Interviewer: The target is a mucin binding domain-containing protein from Lactobacillus helveticus: MAETSENPETETQEAVINFIDLDQNGKQLTSSGVLRGMPGESINDLYSSEIPLKVIKKAGYKVVFNNFDIPGVTQRFSNNKVMIQIFTIGLSKKDSTEGNN

The starting binder is a nanobody, numbered sequentially along its chain: QVKLQQSGGGLVQPGGSLRLSCAASESILGLYVLGWYRQAPGNQRELVATIDYTGNINYADSVKGRFTISRDNAKNTVYLQMNNLEPGDTAVYYCNLILLSIFEPAKFYWGQGTQVTVSS

The predicted pose of the binder on its target:
Amino acid sequence: MAETSENPETETQEAVINFIDLDQNGKQLTSSGVLRGMPGESINDLYSSEIPLKVIKKAGYKVVFNNFDIPGVTQRFSNNKVMIQIFTIGLSKKDSTEGNN
Amino acid sequence: QVKLQQSGGGLVQPGGSLRLSCAASESILGLYVLGWYRQAPGNQRELVATIDYTGNINYADSVKGRFTISRDNAKNTVYLQMNNLEPGDTAVYYCNLILLSIFEPAKFYWGQGTQVTVSS
Repeated sequence: MAETSENPETETQEAVINFIDLDQNGKQLTSSGVLRGMPGESINDLYSSEIPLKVIKKAGYKVVFNNFDIPGVTQRFSNNKVMIQIFTIGLSKKDSTEGNN
Repeated sequence: QVKLQQSGGGLVQPGGSLRLSCAASESILGLYVLGWYRQAPGNQRELVATIDYTGNINYADSVKGRFTISRDNAKNTVYLQMNNLEPGDTAVYYCNLILLSIFEPAKFYWGQGTQVTVSS
């Protein structure tokens, strides 16, 4: 008997990129909102952190870590139909830059 | 649940050096960020230094060139070498671990804190 394979009409997976304030124990600054795609599709092709990071950096933050934008890595929707994927970008306020005065 | 045990700290004169250690109760595997924060009386807690699972390091500008963060994965330990200490470095220093997972929100763990006092 051939194994019955479900015909995945809508097997979308969900992901979110959270931008968190490390100075406030991970309080959320913003997020991508829920992103949806098929397993194996590139999340990086659907969402860019560039604009939100520009805004956050203008507000005086620096990026401490970023597990979404990893050089040489394409983040892809998983085949985990139960759990949303969560990527995290951690930010901290830069020290006030005193002039070398 | 991971527990962080700090050691080191104490009283030192300006220009002196101290090394802080923070040992995790178990192996830290996967996606993590280890760091040091400090808090002086009347001030907000501030980030001092971090090192993540890729080896990427961040320092607060006020400590750059004087402090060095490092890790020993075999000992599950992160260190903060503090050189050329100034009175403005006086604070309680906290070790921090952030565990990252692609299926869970980030988890934060804190050490108990250790006092560093720089006094002439």

Where does it sit?

Designer: Across the target's strands, including Lys62 to Phe65 and Gln85 to Thr88, and loop residues such as Leu22, Asn67 and Met83. Every structure and binding effect here is computed, not measured in a laboratory. Each round edits the reference, meaning the best design so far.

Interviewer: How would leucine in place of Tyr53 in CDR2, with serine in place of Glu104 in CDR3, change engagement with the target?

Designer: It weakens predicted engagement. Tyr53 grazes the target's Asn67 and Ile70, while the shorter leucine makes no lasting contact. Serine, like glutamate, only brushes the target's Ile86. Lost reach at 53 may matter, but either edit could be responsible. Neither is kept.

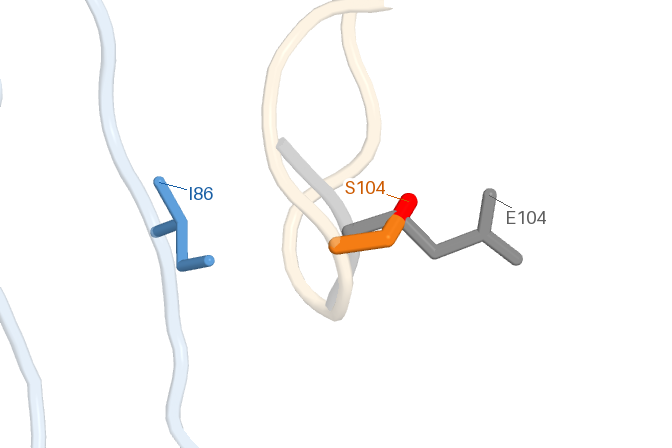
Serine (orange, new) in place of Glu104 (gray, old), beside the target's Ile86 (blue). The close-ups each come from a single predicted structure, whose polar contacts are dashed; the text follows the consensus of the predictions, so the two can differ.

Interviewer: Assume aspartate in place of Asn56 in CDR2 and methionine in place of Phe103 in CDR3. Is binding predicted to drop?

Designer: Yes, sharply, with no reliable pose, so both are discarded. Phe103 rests against the target's Asn80, Met83 and Gln85, and flexible methionine may be a poor substitute for its flat ring. Aspartate also adds charge where Asn56 skims the target's hydrophobic Val64.

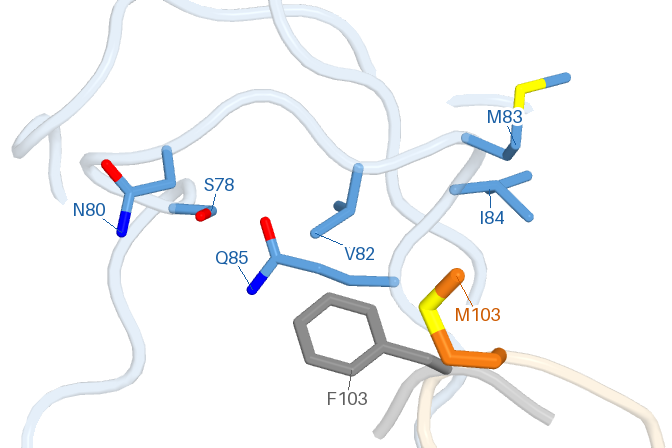
Methionine in place of Phe103, with the target's Asn80, Met83 and Gln85.

Interviewer: In short, what is the expected effect of lysine in place of Val33 in CDR1, with valine in place of Ala106 in CDR3?

Designer: It is expected to diminish binding greatly, and the binder has no convincing placement. Val33 packs against the target's Phe65, probably an awkward spot for a long, charged side chain. Valine also adds bulk where Ala106 grazes the target's Ile20. The starting design stays.

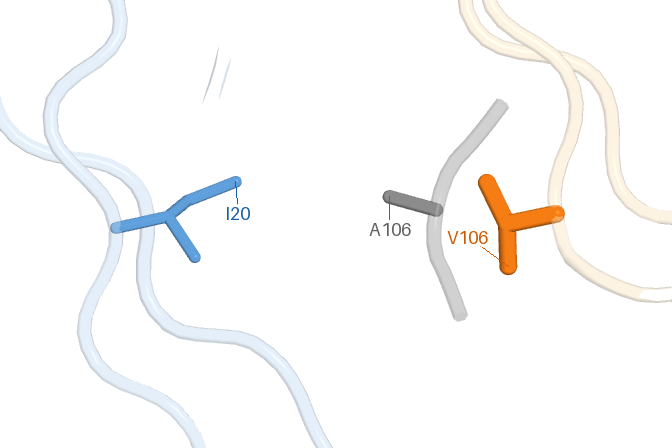
Valine in place of Ala106, overlaid on the earlier pose near the target's Ile20.

Interviewer: Does glutamate in place of Tyr59 in CDR2, with aspartate in place of Phe108 in CDR3, help or hurt?

Designer: It hurts badly in the prediction, leaving the pose uncertain. Phe108 covers the target's Ile20, Leu22, Asn25 and Gly26, a partly hydrophobic patch that seems ill suited to a carboxylate. Tyr59 hydrogen bonds to the target's Lys62 through its backbone, which glutamate could do too, but the edits can't be separated. Both go.

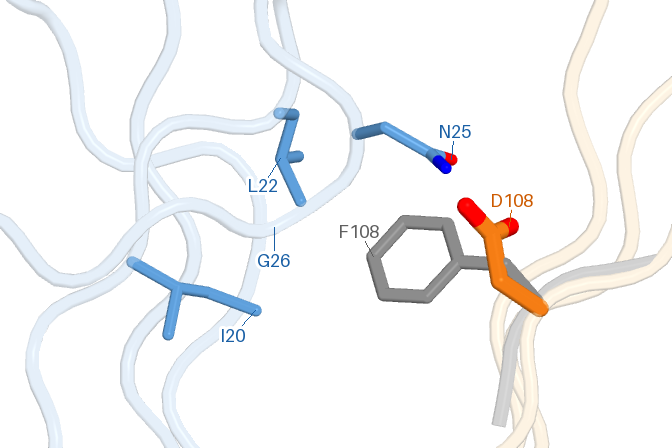
Aspartate in place of Phe108, overlaid on the earlier pose with the target's Ile20, Leu22, Asn25 and Gly26.

Interviewer: How would you describe the impact of asparagine in place of Ile102 in CDR3?

Designer: Positive for predicted binding, and it enters the reference. Both residues form a backbone-to-backbone hydrogen bond with the target's Ile86, so the contacts don't explain the gain. A small polar side chain may suit this stretch of target backbone.

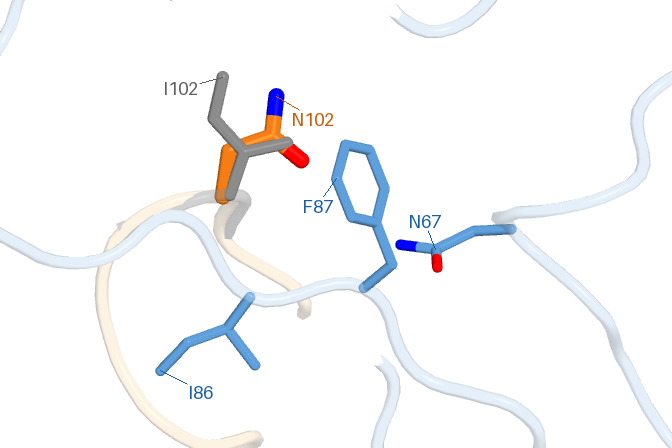
Asparagine in place of Ile102, with the target's Asn67, Ile86 and Phe87.

Interviewer: How would methionine in place of Leu31 in CDR1, with tryptophan in place of Phe103, change engagement?

Designer: It strengthens modelled engagement, and both are kept. Tryptophan retains phenylalanine's contacts with the target's Asn80, Met83, Ile84 and Gln85, and its larger ring also reaches Ser78. Methionine, like leucine, just grazes the target's Asn67. The binder's Asn102 gains a further hydrogen bond to the target's Ile86 backbone. Broader ring coverage is a plausible cause, though the credit belongs to the pair.

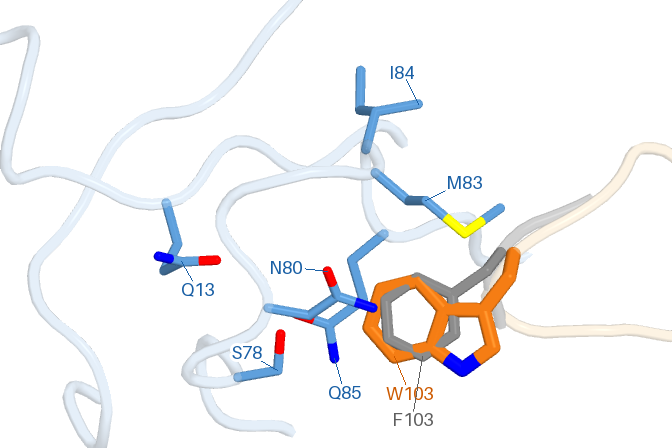
Tryptophan in place of Phe103, with the target's Ser78, Asn80, Met83, Ile84 and Gln85.

Interviewer: Assume valine in place of Asn56 and aspartate in place of Glu104. Is binding predicted to drop?

Designer: No, it's predicted to stay about level, so the reference stands. Before and after, position 56 skims the target's Val64 and position 104 its Ile86, perhaps too lightly to matter. The binder's Tyr53 settles against the target's Asn67 without evident benefit.

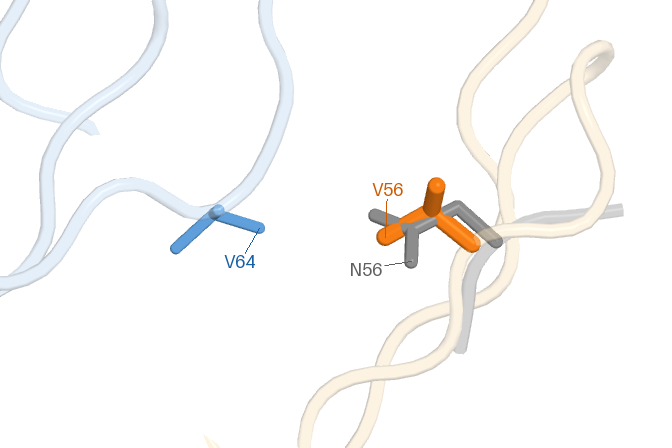
Valine in place of Asn56, beside the target's Val64.

Interviewer: Briefly, what is expected from tryptophan in place of Leu100 in CDR3, with glycine in place of Ala106?

Designer: Much weaker expected binding, with no dependable pose. Leu100 lies against the target's Phe65 and Thr88, where tryptophan may be too bulky. Glycine removes the methyl group near the target's Ile20 and could loosen the loop. Neither is kept.

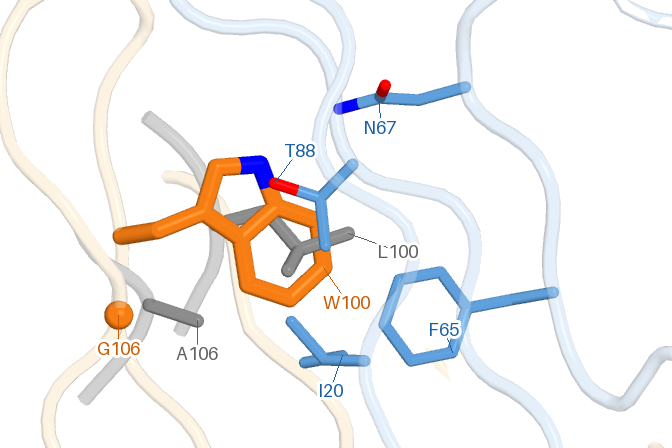
Tryptophan in place of Leu100 and glycine in place of Ala106, with the target's Ile20, Phe65, Asn67 and Thr88.

Interviewer: Does tyrosine in place of Asn58 in CDR2, with proline in place of Ala106, help or hurt?

Designer: It helps predicted binding, and both join the reference. Asn58 hydrogen bonds to the target's Lys62 and Val63 backbone and touches Val64. Tyrosine gives up those bonds and lies against Lys62 and Val64, whose hydrocarbon portions can suit a ring. Proline brushes the target's Thr88 as well as Ile20, and may stiffen CDR3. Either edit could be responsible.

The surroundings shift too. The binder's Thr54 meets the target's Ile70, Asn56 bonds to the target's Val64 backbone, and Asp61 forms a salt bridge with the target's Lys62. Meanwhile the binder's Leu47, Tyr59 and Phe108 lose their respective contacts with the target's Ser92, Lys62 and Ile20.

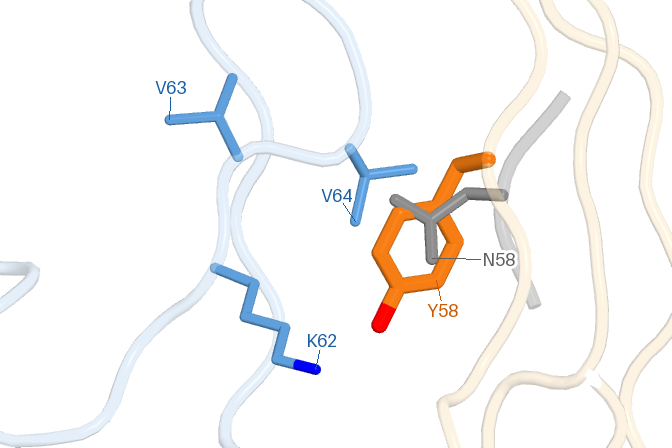
Tyrosine in place of Asn58, with the target's Lys62, Val63 and Val64.

Interviewer: How would you describe the impact of phenylalanine in place of Tyr58, with leucine in place of Trp103?

Designer: Negative, the prediction says, so neither is kept. Phenylalanine preserves the packing against the target's Lys62 and Val64. Leucine gives up tryptophan's broad coverage and only grazes the target's Ile84 and Ile86. That makes 103 the likelier cause, although the missing hydroxyl at 58 could contribute.

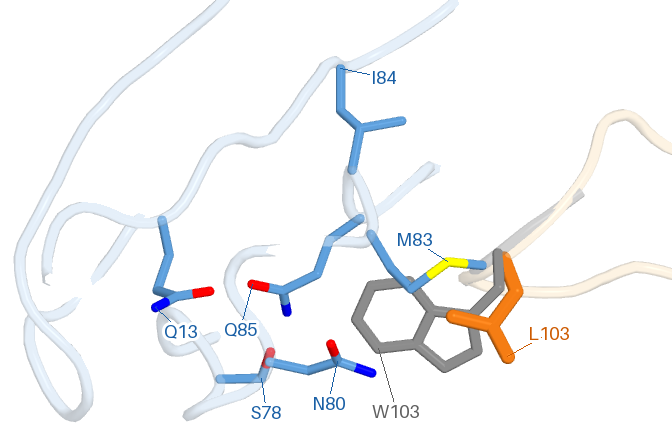
Leucine in place of Trp103, with the target's Ser78, Asn80, Met83, Ile84 and Gln85.

Interviewer: How would phenylalanine in place of Leu100, alone, change engagement?

Designer: It greatly weakens predicted engagement, so leucine stays. Leucine fits against the target's Phe65, Asn67 and Thr88, while the ring loses Asn67. The binder's Thr54 contact, Asn56 hydrogen bond and Asn102 side-chain bond also disappear. I infer that the larger, rigid ring disturbs how both CDR2 and CDR3 sit.

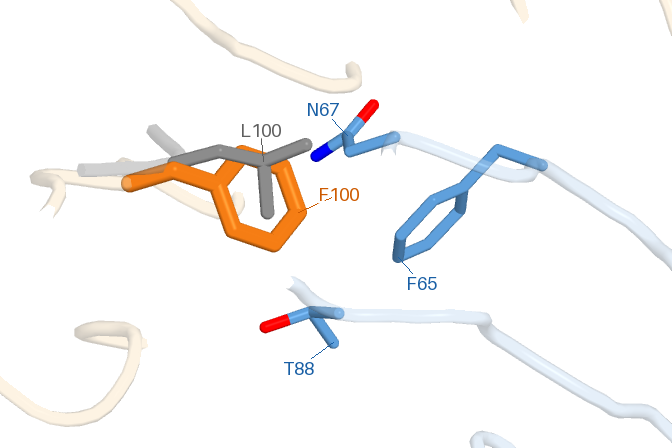
Phenylalanine in place of Leu100, with the target's Phe65, Asn67 and Thr88.

Interviewer: Assume isoleucine returns in place of Asn102. Is binding predicted to drop?

Designer: Yes, it's predicted to drop, and asparagine stays. Isoleucine keeps the backbone pairing with the target's Ile86, but loses the packing against Gln85 and cannot make asparagine's side-chain hydrogen bond to the Ile86 backbone. This agrees with the fifth round and suggests that the amide is useful here.

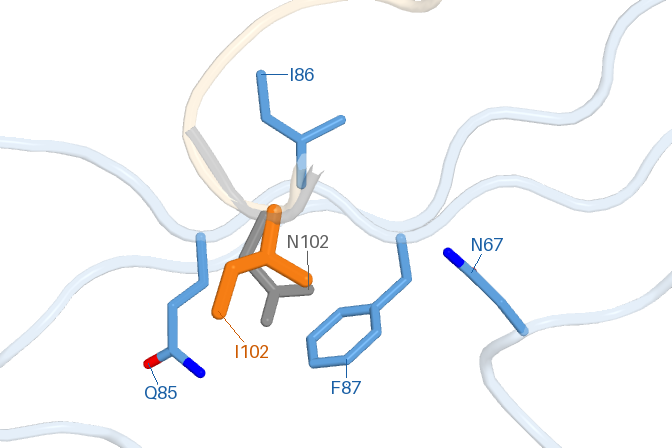
Isoleucine in place of Asn102, with the target's Gln85, Ile86 and Phe87.

Interviewer: What is the expected effect of valine in place of Met31?

Designer: It is expected to diminish binding, so methionine stays. Both only brush the target's Asn67, which explains little. However, the binder's Thr54, Asn56 and Asn102 lose contacts, so short, branched valine may support the neighbouring loops less well.

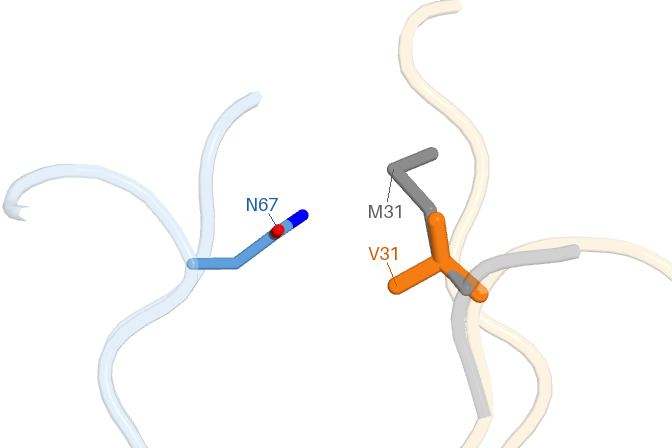
Valine in place of Met31, beside the target's Asn67.

Interviewer: Does tryptophan in place of Leu100, this time alone, help or hurt?

Designer: It hurts predicted binding severely, even without glycine at 106. Tryptophan keeps the target's Phe65 and Asn67 but loses Thr88, and the binder's Thr54, Asn56 and Asn102 again lose contacts. A new hydrogen bond from framework Tyr37 to the target's Leu22 backbone doesn't compensate. As with phenylalanine, a poor fit seems likely, and leucine stays.

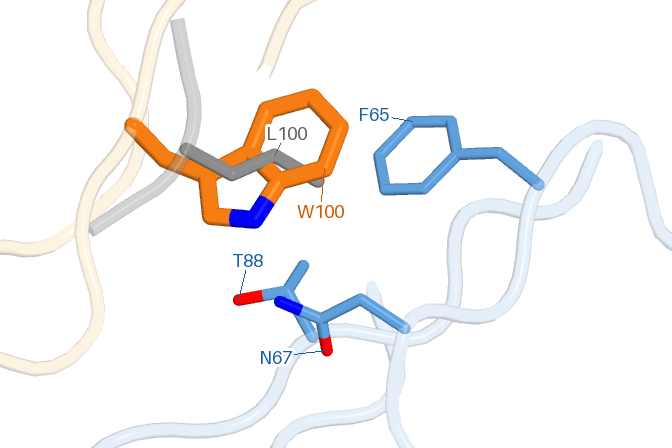
Tryptophan in place of Leu100, with the target's Phe65, Asn67 and Thr88.

Interviewer: How would you describe the impact of threonine in place of Ile98 and tyrosine in place of Pro105, both in CDR3?

Designer: Strongly negative for modelled binding, so both go. Ile98 lightly touches the target's Leu22 and Phe65, while the smaller, polar threonine holds no contact. Pro105 skims the target's Ile86, whereas tyrosine lies against its Asn18. Losing hydrophobic contact, proline's constraint on the loop, or both could explain it.

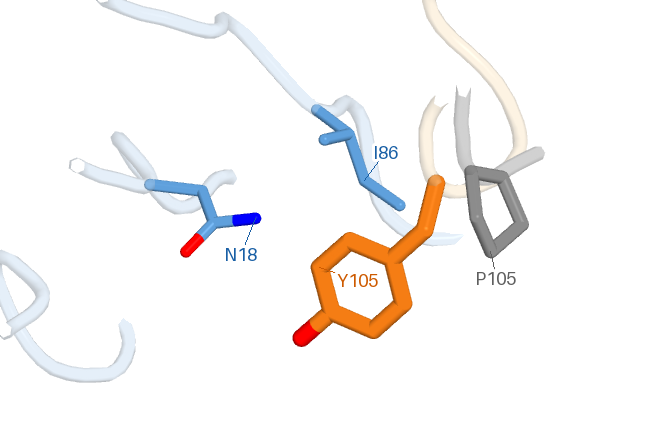
Tyrosine in place of Pro105, with the target's Asn18 and Ile86.

Interviewer: How would glycine in place of Leu100, with threonine in place of Pro106, change engagement?

Designer: It weakens predicted engagement greatly, and neither is kept. Glycine has no side chain to fill leucine's place against the target's Phe65, Asn67 and Thr88. Threonine hydrogen bonds to Thr88, which proline only grazes, but that doesn't rescue the pair. The emptied space and a more flexible loop may both contribute.

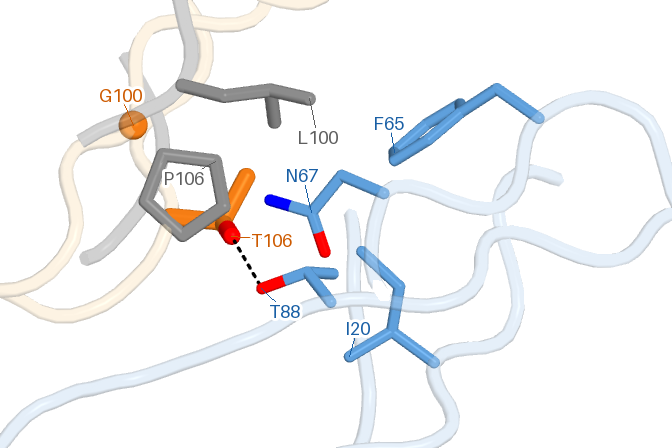
Glycine in place of Leu100 and threonine in place of Pro106, with the target's Ile20, Phe65, Asn67 and Thr88.

Interviewer: Assume leucine in place of both Asn102 and Phe108. Is binding predicted to drop?

Designer: Yes, steeply, so the reference stands. Leu102 keeps the backbone pairing with the target's Ile86 and touches Phe87, but loses the side-chain hydrogen bond and the Gln85 contact. Leu108 meets the target's Asn25 instead of the Leu22 and Gly26 that the ring covers. Both losses could matter.

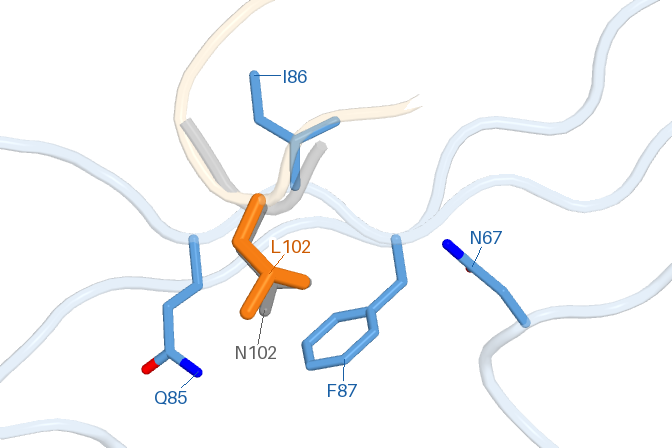
Leucine in place of Asn102, with the target's Gln85, Ile86 and Phe87.

Interviewer: Which design is best overall?

Designer: The reference from the ninth round, carrying Met31, Tyr58, Asn102, Trp103 and Pro106. It has a confidently modelled interface and is predicted to bind far better than the start: QVKLQQSGGGLVQPGGSLRLSCAASESILGMYVLGWYRQAPGNQRELVATIDYTGNIYYADSVKGRFTISRDNAKNTVYLQMNNLEPGDTAVYYCNLILLSNWEPPKFYWGQGTQVTVSS

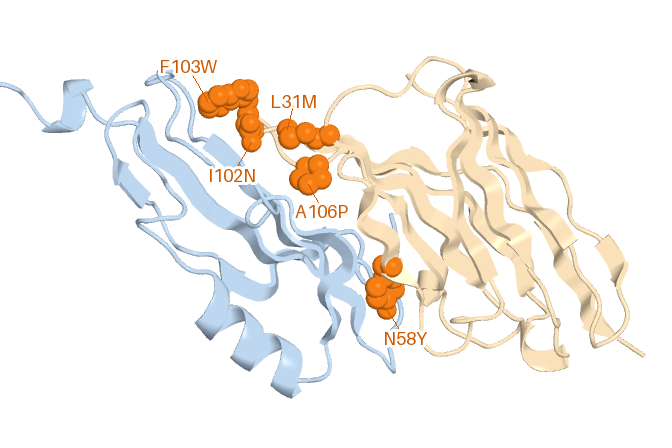
The final complex, with the target pale blue, the binder pale orange and the changed side chains as orange spheres.

Interviewer: What does this target want from a binder?

Designer: The predictions favor a closely fitted CDR3. Single edits support leucine at 100, against the target's Phe65, Asn67 and Thr88, and asparagine at 102, bonding to the target's Ile86 backbone. They also favor methionine over valine at 31.

Paired edits give less certain support to a broad aromatic at 103, over the target's Ser78, Asn80 and Met83 to Gln85, and phenylalanine at 108, over its Leu22 and Gly26. The same goes for tyrosine at 58, against its Lys62 and Val64, hydrophobic residues at 33 and 98 near its Phe65, and prolines at 105 and 106.

The predictions argue against aromatic bulk at 100 and isoleucine at 102. More tentatively, avoid glycine at 100, smaller side chains at 103 and 108, and charges facing the target's hydrophobic patches.